# Mutating a minibinder against a bacterial DUF4625 domain-containing protein

The target is a bacterial DUF4625 domain-containing protein.

Target sequence: MKTFKYLAIIVVTLMVTATSCSDDDDTHAFHLEKGIVLTAEVPEEFVHGNRYIITGTVALPNSCYFYYDQYEYLYDGTSRLIYPIVHVDDDVACADVFKEATFSIPVEALQKETYTFKFYQGEDAEGEAQFLILEVPVVE

Starting binder: QPIYELSLEQLKEHKSNVEWQAEKAGNKRSAYPFFLRSYLKIKDEYEKNKDKMSKEKQEVVEEIMEILKEKYEELAQ

The two are predicted to dock like this:
């Protein structure tokens, strides 16, 4: 990609800049949070080089929480840290209705070592991240 | 680990995962913030740390950025 790197800037400025909420617009403010993973499923093993879909569920504690297929997938050696990202509406009343959403994470198994998947489950009283930890060995 | 600390093999895995994510998203406009946020994060990290990466790693990261950019532009229409 040699000469067209600047095209993204035009699209970004038109579409992405967070606008302040204003009283001229009925747009609701929101923020993003790391979602709490309730369950996750991984295969018993990966065949090296094959593609898989890892699935699970993320909590939506009240009606202000939404999941739009956003997640962080971070690398830490042979581990992968997974944070589903939820949208949380601001400055509105939230009904006390618990729901959950399904997340799906595509993975191509290019690492030969066992994968350790760490799914975010919130923080303890000291602020330390807690994880649901699942291991998937890789076979040839 | 920041993107410039990833091995070449991890970058290739990430590229494959991003391709797979883009395929899975199809034309769902609700996925637009994900691809845009992903693009902006990797672009900023790459521009600040490009000098720390081999030429081969730079090429893979630029391919990842292009996939993300093309997808969020597609979804913006």
């Amino acid at each position: 990609m040699k000469t067209f790197k600047y095209l993204a800037i035009i699209v970004v400025t038109l579409m992405v800049t967070a606008t302040s909420c204003s009283d001229d617009d009925d747009t609701h403010a929101f923020h993003l949070e790391k979602g709490i993973v309730l369950t996750a499923e991984v295969p018993e093993e990966f065949v090296h080089g094959n593609r898989y879909i890892i699935t699970g569920t993320v909590a939506l504690p009240n009606s202000c929480y939404f999941y739009y297929d956003q997640y962080e997938y971070l690398y830490d050696g042979t581990s992968r840290l997974i944070y589903p990202i939820v949208h949380v509406d601001d400055d509105v009343a939230c009904a006390d209705v618990f729901k959950e959403a399904t997340f799906s994470i595509p993975v191509e198994a290019l690492q030969k070592e066992t994968y350790t998947f760490k799914f975010y489950q919130g923080e303890d009283a000291e602020g330390e991240a807690q994880f649901l930890i699942l291991e998937v060995p890789v076979v040839e | 680990q920041p993107i410039y600390e990833l091995s070449l093999e991890q970058l290739k895995e990430h590229k494959s995962n991003v391709e797979w994510q883009a395929e899975k998203a199809g034309n769902k406009r609700s996925a637009y913030p994900f691809f845009l946020r992903s693009y902006l994060k990797i672009k900023d990290e790459y521009e600040k740390n490009k000098d720390k990466m081999s030429k081969e790693k730079q090429e893979v990261v630029e391919e990842i950025m292009e996939i993300l950019k093309e997808k969020y532009e597609e979804l913006a229409q």

Every structure and effect described here comes from computational prediction, not measurement.

## Leu6Phe/Gln10Asn/Lys69Glu

Leu6Phe/Gln10Asn/Lys69Glu underperforms in silico against the starting binder, which remains the template, the best design so far. Binder loop position 6 rests on target Tyr75 with either side chain. In helix 1, the shorter Asn10 also reaches Tyr75, but trades a hydrogen bond to the target's Gly77 backbone for one to Arg80. Position 69, in helix 3, stays off the interface. The trade may be costly, though no mutation is tested alone.

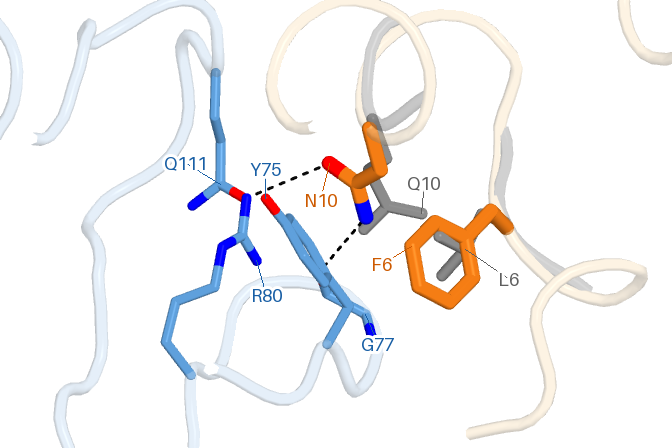
Gln10Asn and Leu6Phe near target Tyr75, Gly77 and Arg80, with old side chains gray, new ones orange and target residues blue. Each close-up shows one of several predicted models, with close polar atoms joined by dashes; the discussion ignores those that don't recur across predictions.

## Glu62Trp

Glu62Trp is predicted to be tolerated, without gain, so the template stands. Neither side chain at this helix 3 position holds on to the target. Elsewhere, the salt bridge from binder Arg37 to target Glu72 disappears at no evident cost.

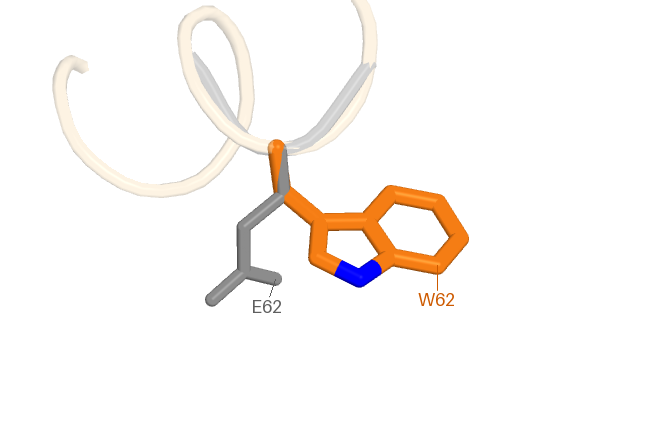
Glu62Trp, with no target residue near enough to draw.

## Tyr32Phe

The predicted effect of Tyr32Phe is neutral, and it is not carried forward. Neither ring at this helix 2 position makes lasting contact with the target, which probably explains why the hydroxyl is dispensable.

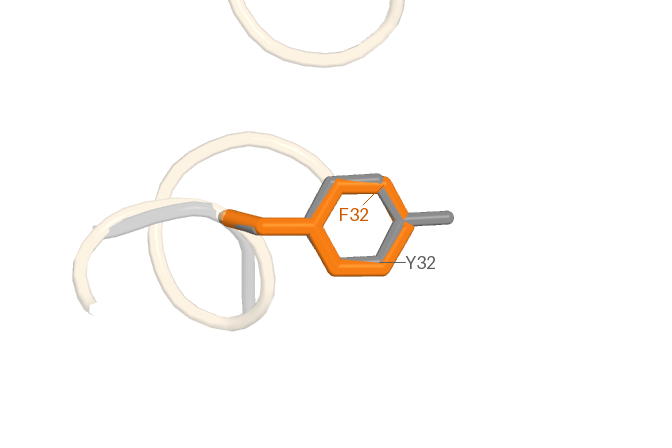
Tyr32Phe, with no target residue within drawing distance.

## Lys12Phe/Trp20Glu/Glu73Tyr

Lys12Phe/Trp20Glu/Glu73Tyr is predicted to be severely damaging and is dropped. In the template, Trp20 of helix 1 lies against target Arg51, Ile53 and Pro106, whereas binder Lys12 only grazes target Leu110 and binder Glu73 has no stable partner. The mutant cannot be placed reliably on the target, so its contacts are unknown. Replacing a broad packing ring with a carboxylate is the likeliest cause, but the other mutations may contribute.

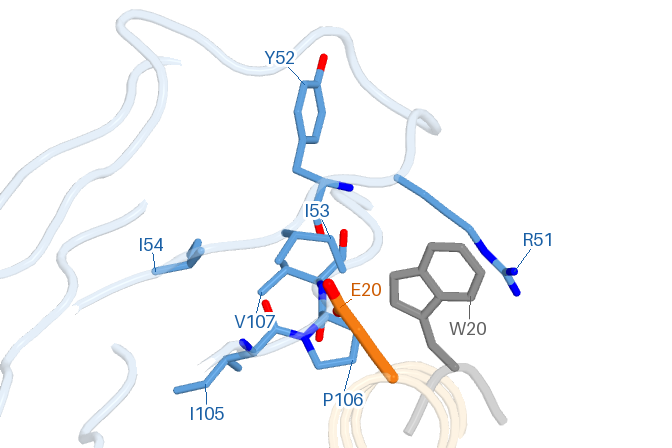
Trp20Glu laid onto the template's pose, near target Arg51, Ile53 and Pro106.

## Glu13Trp/Pro33Gln/Phe34Val

For Glu13Trp/Pro33Gln/Phe34Val the predicted effect is negative, leaving the template unchanged. Glu13, in helix 1, hydrogen-bonds to target Tyr73 and Tyr115 and pairs with Arg80. Tryptophan gives up that network and lies against Tyr73 and Pro106 through Glu108. In helix 2, Gln33 reaches target Asp25 and Phe30, while Val34 keeps target Gln70 but loses Tyr71. The binder shifts, and its Gln1 loses its hydrogen bonds to the target backbone. Loss of the Glu13 network is a plausible explanation, though this mutant cannot isolate it.

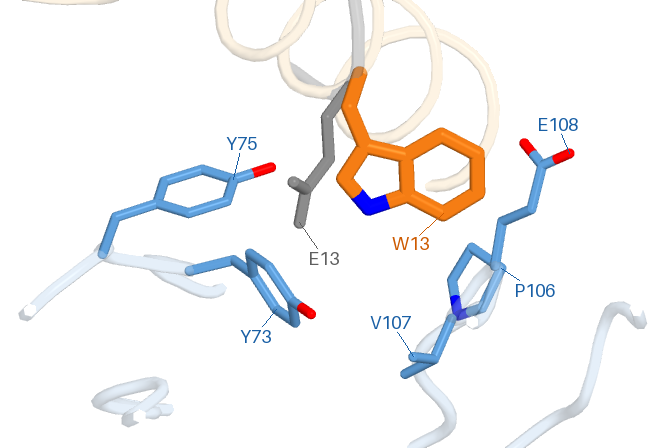
Glu13Trp beside target Tyr73, Tyr75, Pro106, Val107 and Glu108.

## Phe34Tyr

Phe34Tyr outperforms the template in silico and is carried forward. Both rings sit against target Gln70 and Tyr71. A hydroxyl may suit these partly polar surroundings, but no new contact appears to explain the gain.

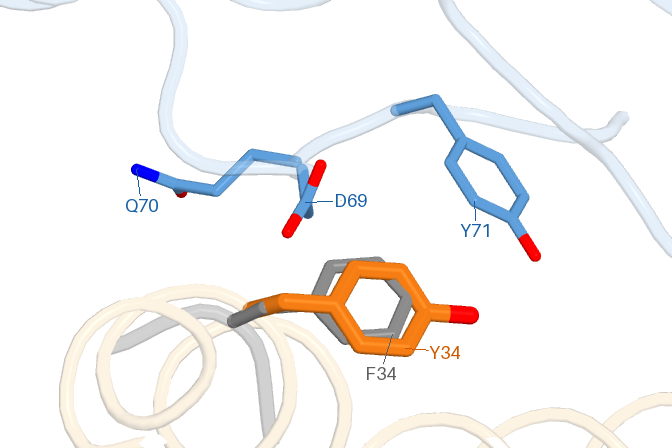
Phe34Tyr with target Asp69, Gln70 and Tyr71.

## Glu9Trp/Gln21Glu/Lys24Gln

Glu9Trp/Gln21Glu/Lys24Gln has a strongly negative predicted effect and is discarded. Little changes along helix 1: position 9 still skims target Leu110, Glu21 stays against target Tyr71 and adds a hydrogen bond to it, and position 24 loses a faint contact with target Ser104. These contacts do not explain so large a drop. One possibility is that adding an acid at 21 while removing a base at 24 is unfavorable near target Asp69.

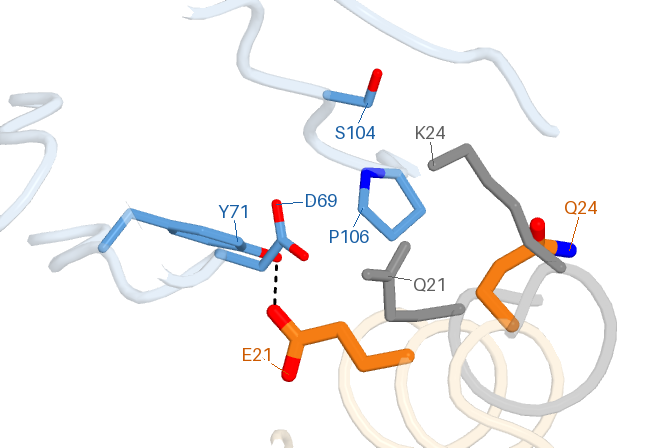
Gln21Glu and Lys24Gln near target Asp69, Tyr71, Ser104 and Pro106.

## Glu13Tyr

On its own, Glu13Tyr is predicted to be damaging, so glutamate stays. Like tryptophan, tyrosine settles against target Tyr73 and Pro106 through Glu108, here adding a hydrogen bond to the Pro106 backbone. The Arg80 salt bridge and the bonds to Tyr73 and Tyr115 are lost, the pose shifts, and binder Gln1 again loses its hold. Both aromatic substitutions suggest that the carboxylate helps keep helix 1 in register.

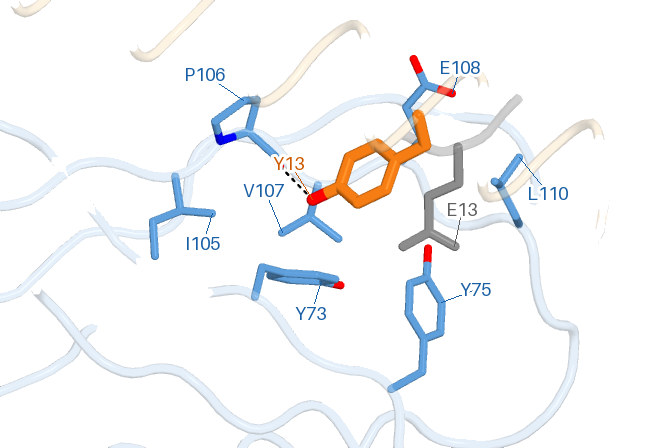
Glu13Tyr among target Tyr73, Tyr75, Pro106, Val107 and Glu108.

## His14Gln/Asn17His/Ser30Tyr

His14Gln/Asn17His/Ser30Tyr is predicted to be advantageous and becomes the template. In helix 1, Gln14 preserves histidine's hydrogen bonds and packing with target Tyr75. Binder Asn17 only brushes the surface, whereas His17 fits against target Tyr71 and Tyr73 and hydrogen-bonds to Tyr71. In helix 2, Tyr30 meets target Tyr68, as serine does.

Elsewhere, binder Gln21 gains a bond to the target's Tyr71 backbone and binder Arg37 reaches target Leu32, although binder Glu13 releases target Tyr115. A polar ring suits a pair of tyrosines, making His17 an attractive explanation, but the credit belongs to the whole set.

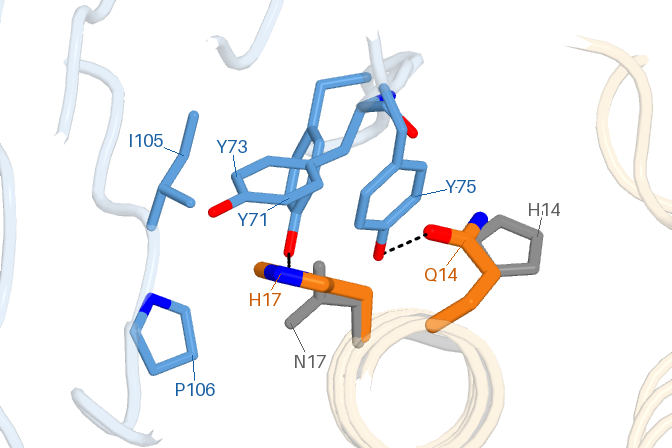
Asn17His and His14Gln alongside target Tyr71, Tyr73 and Tyr75.

## Trp20His

Trp20His performs about as well as the template in silico and is not adopted. Binder Trp20 now lies on target Tyr71 and Pro106, and histidine keeps both contacts. A smaller ring therefore seems sufficient for this patch.

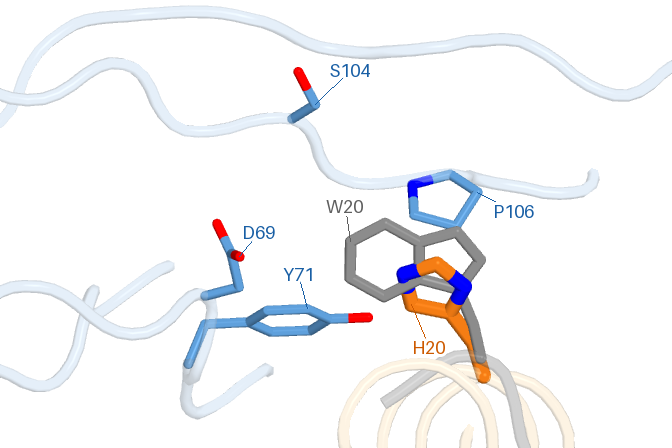
Trp20His with target Asp69, Tyr71, Ser104 and Pro106.

## Lys24Arg

With Lys24Arg the predicted effect is neutral, and lysine stays. Both side chains lean on target Asp69, and arginine adds a salt bridge to it. Meanwhile, binder Lys41 loses its bridge to target Glu72, so the changes may offset each other.

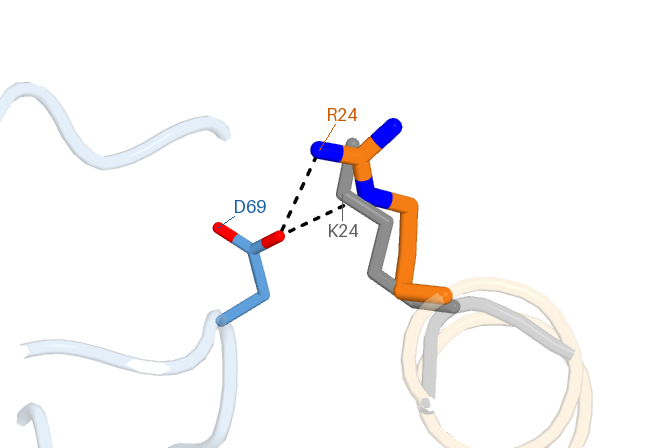
Lys24Arg next to target Asp69.

## Tyr30Phe

Tyr30Phe is predicted to be tolerated but does not displace the template. The ring still rests on target Tyr68, suggesting that the hydroxyl matters little. A hydrogen bond forms from this residue's backbone to target His87, while binder Pro33 loses contact with target Leu32.

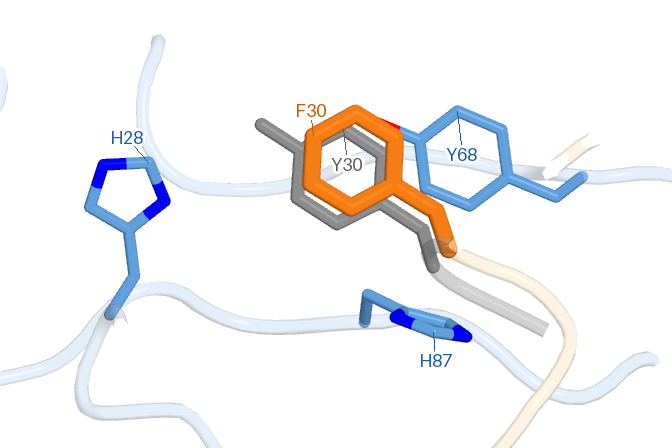
Tyr30Phe near target His28, Tyr68 and His87.

## Gln1Tyr

The Gln1Tyr mutant underperforms in silico and is set aside. At the binder's N-terminus, Gln1 pairs backbone to backbone with target Tyr75, nestles against Tyr75 and Asp76, and hydrogen-bonds to the Gly77 backbone. Tyrosine retains only a glancing contact with Tyr75. The bulky ring apparently cannot fit where the slender amide does.

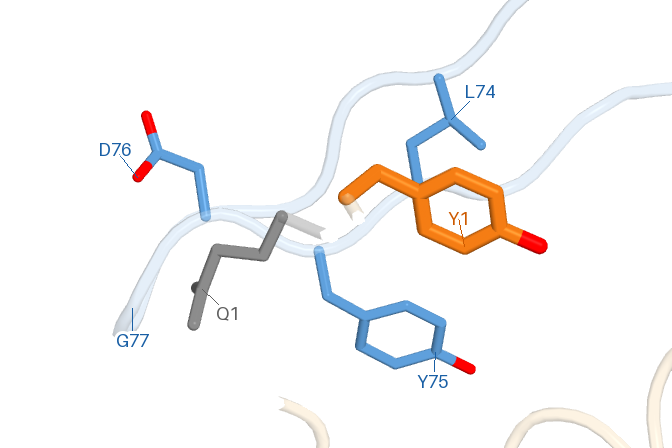
Gln1Tyr beside target Leu74, Tyr75, Asp76 and Gly77.

## Leu36Lys

Leu36Lys has essentially no predicted effect, and the template is retained. Neither residue at this helix 2 position engages the target consistently, so the added charge presumably has little to act on.

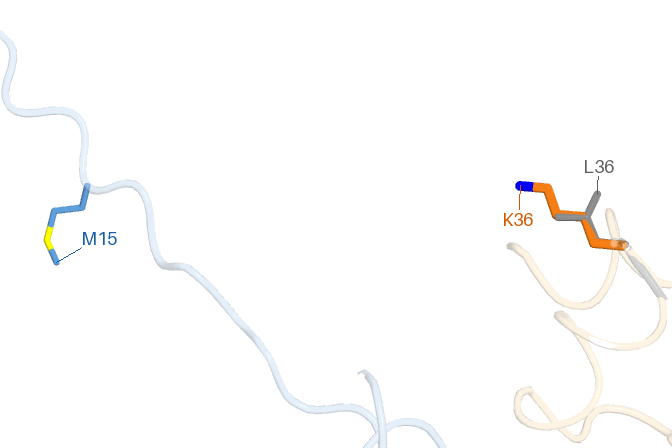
Leu36Lys with target Met15.

## Tyr34Val

The predicted effect of Tyr34Val is positive, and this mutant becomes the template. Tyrosine contacts target Gln70, Tyr71 and Ile85 and hydrogen-bonds to the Tyr71 backbone. Valine gives up Tyr71, keeps Gln70 and Ile85, and adds Leu32. Along helix 1, binder Gln10, Glu13 and His17 gain hydrogen bonds to target Tyr75, Tyr115 and the Pro106 backbone, respectively, although binder Lys41 loses its salt bridge.

A compact branched side chain may suit the aliphatic Leu32 and Ile85 and let helix 1 settle. Valine also appears in the unfavorable Glu13Trp/Pro33Gln/Phe34Val mutant, where its companions or the different background may mask a benefit.

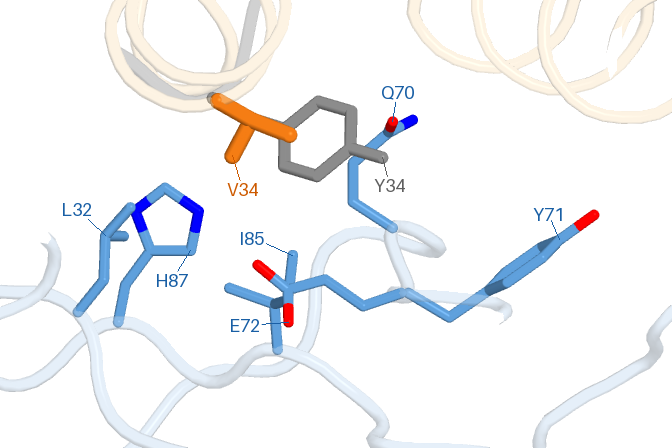
Tyr34Val among target Leu32, Gln70, Tyr71 and Ile85.

## Gln10Asp/Gln14Phe/Gln77Val

Gln10Asp/Gln14Phe/Gln77Val is predicted to be damaging and is not kept. Asp10 gains a salt bridge to target Arg80 but loses the bond to the Gly77 backbone. Phe14 stays against target Tyr75 without glutamine's side-chain hydrogen bond, and the binder's C-terminal residue 77 remains off the interface. Both shorter replacements at position 10 exchange Gly77 for Arg80, hinting that glutamine's reach matters, though neither is tested alone.

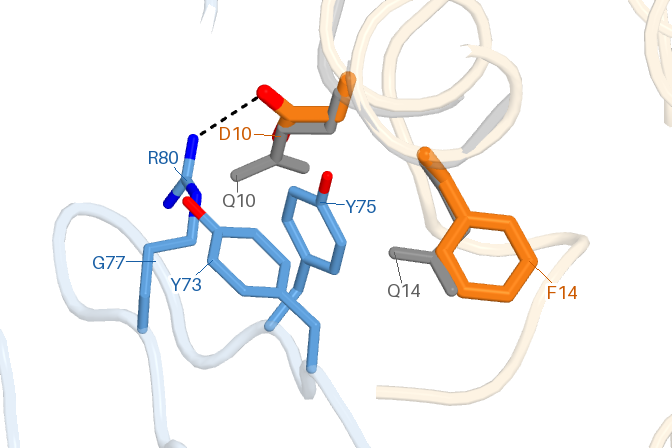
Gln10Asp and Gln14Phe near target Tyr73, Tyr75, Gly77 and Arg80.

## His17Val/Trp20Met/Gln21Val

His17Val/Trp20Met/Gln21Val underperforms in silico by a wide margin, so the template holds. Val17 still touches target Tyr71 and Tyr73, and Val21 touches Tyr71, but the hydrogen bonds from these positions to target Gln70, Tyr71 and Pro106 vanish. Met20 leaves Tyr71 and lies on target Ser104 and Pro106, and the whole binder shifts. Hydrophobic contact alone seems a poor substitute for these rings and polar groups, although their separate contributions are unresolved.

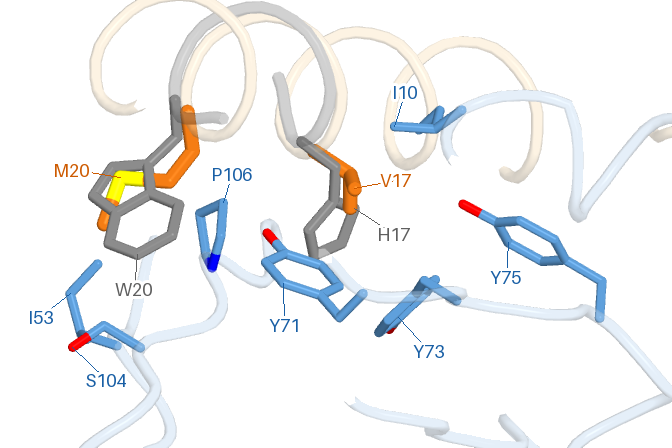
His17Val and Trp20Met with target Tyr71, Tyr73, Ser104 and Pro106.

## The final design and what the target favors

The best design is the Tyr34Val mutant, which carries His14Gln/Asn17His/Ser30Tyr/Phe34Val relative to the start. It far outperforms the starting binder in silico, and its interface is confidently predicted.

Final binder: QPIYELSLEQLKEQKSHVEWQAEKAGNKRYAYPVFLRSYLKIKDEYEKNKDKMSKEKQEVVEEIMEILKEKYEELAQ

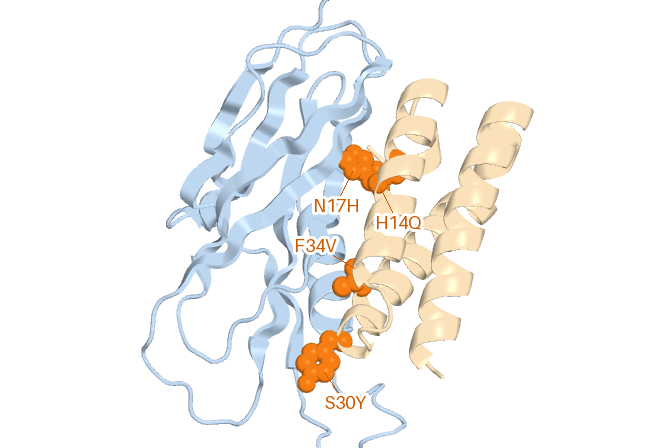
The final complex, with the target pale blue, the binder pale orange and side chains that differ from the start as orange spheres.

The predictions favor a binder whose N-terminus and first helix follow target residues Asp69 to Gly77, packing on the tyrosines while hydrogen-bonding to side chains and backbone. Glutamines at binder positions 1, 10 and 14 suit the region around target Tyr75, and glutamate at 13 suits target Tyr73, Arg80 and Tyr115. Around target Tyr71, the favored combination is histidine at 17, a ring such as tryptophan or histidine at 20, and glutamine at 21.

On helix 2, the predictions prefer valine at 34 to tyrosine, and tyrosine to phenylalanine, while either of those rings serves at 30 against target Tyr68. Basic binder residues at 24, 28 and 37 face target Asp69 and Glu72, though individual salt bridges there appear to matter little.

The predictions argue against large aromatics at binder positions 1 and 13. Less certainly, because the mutations come in groups, they also disfavor shortening residue 10, placing acids at 20 or 21, and removing the hydrogen-bonding groups at 14, 17 and 21. Single mutations away from the interface, at 32, 36 and 62, bring no predicted gain.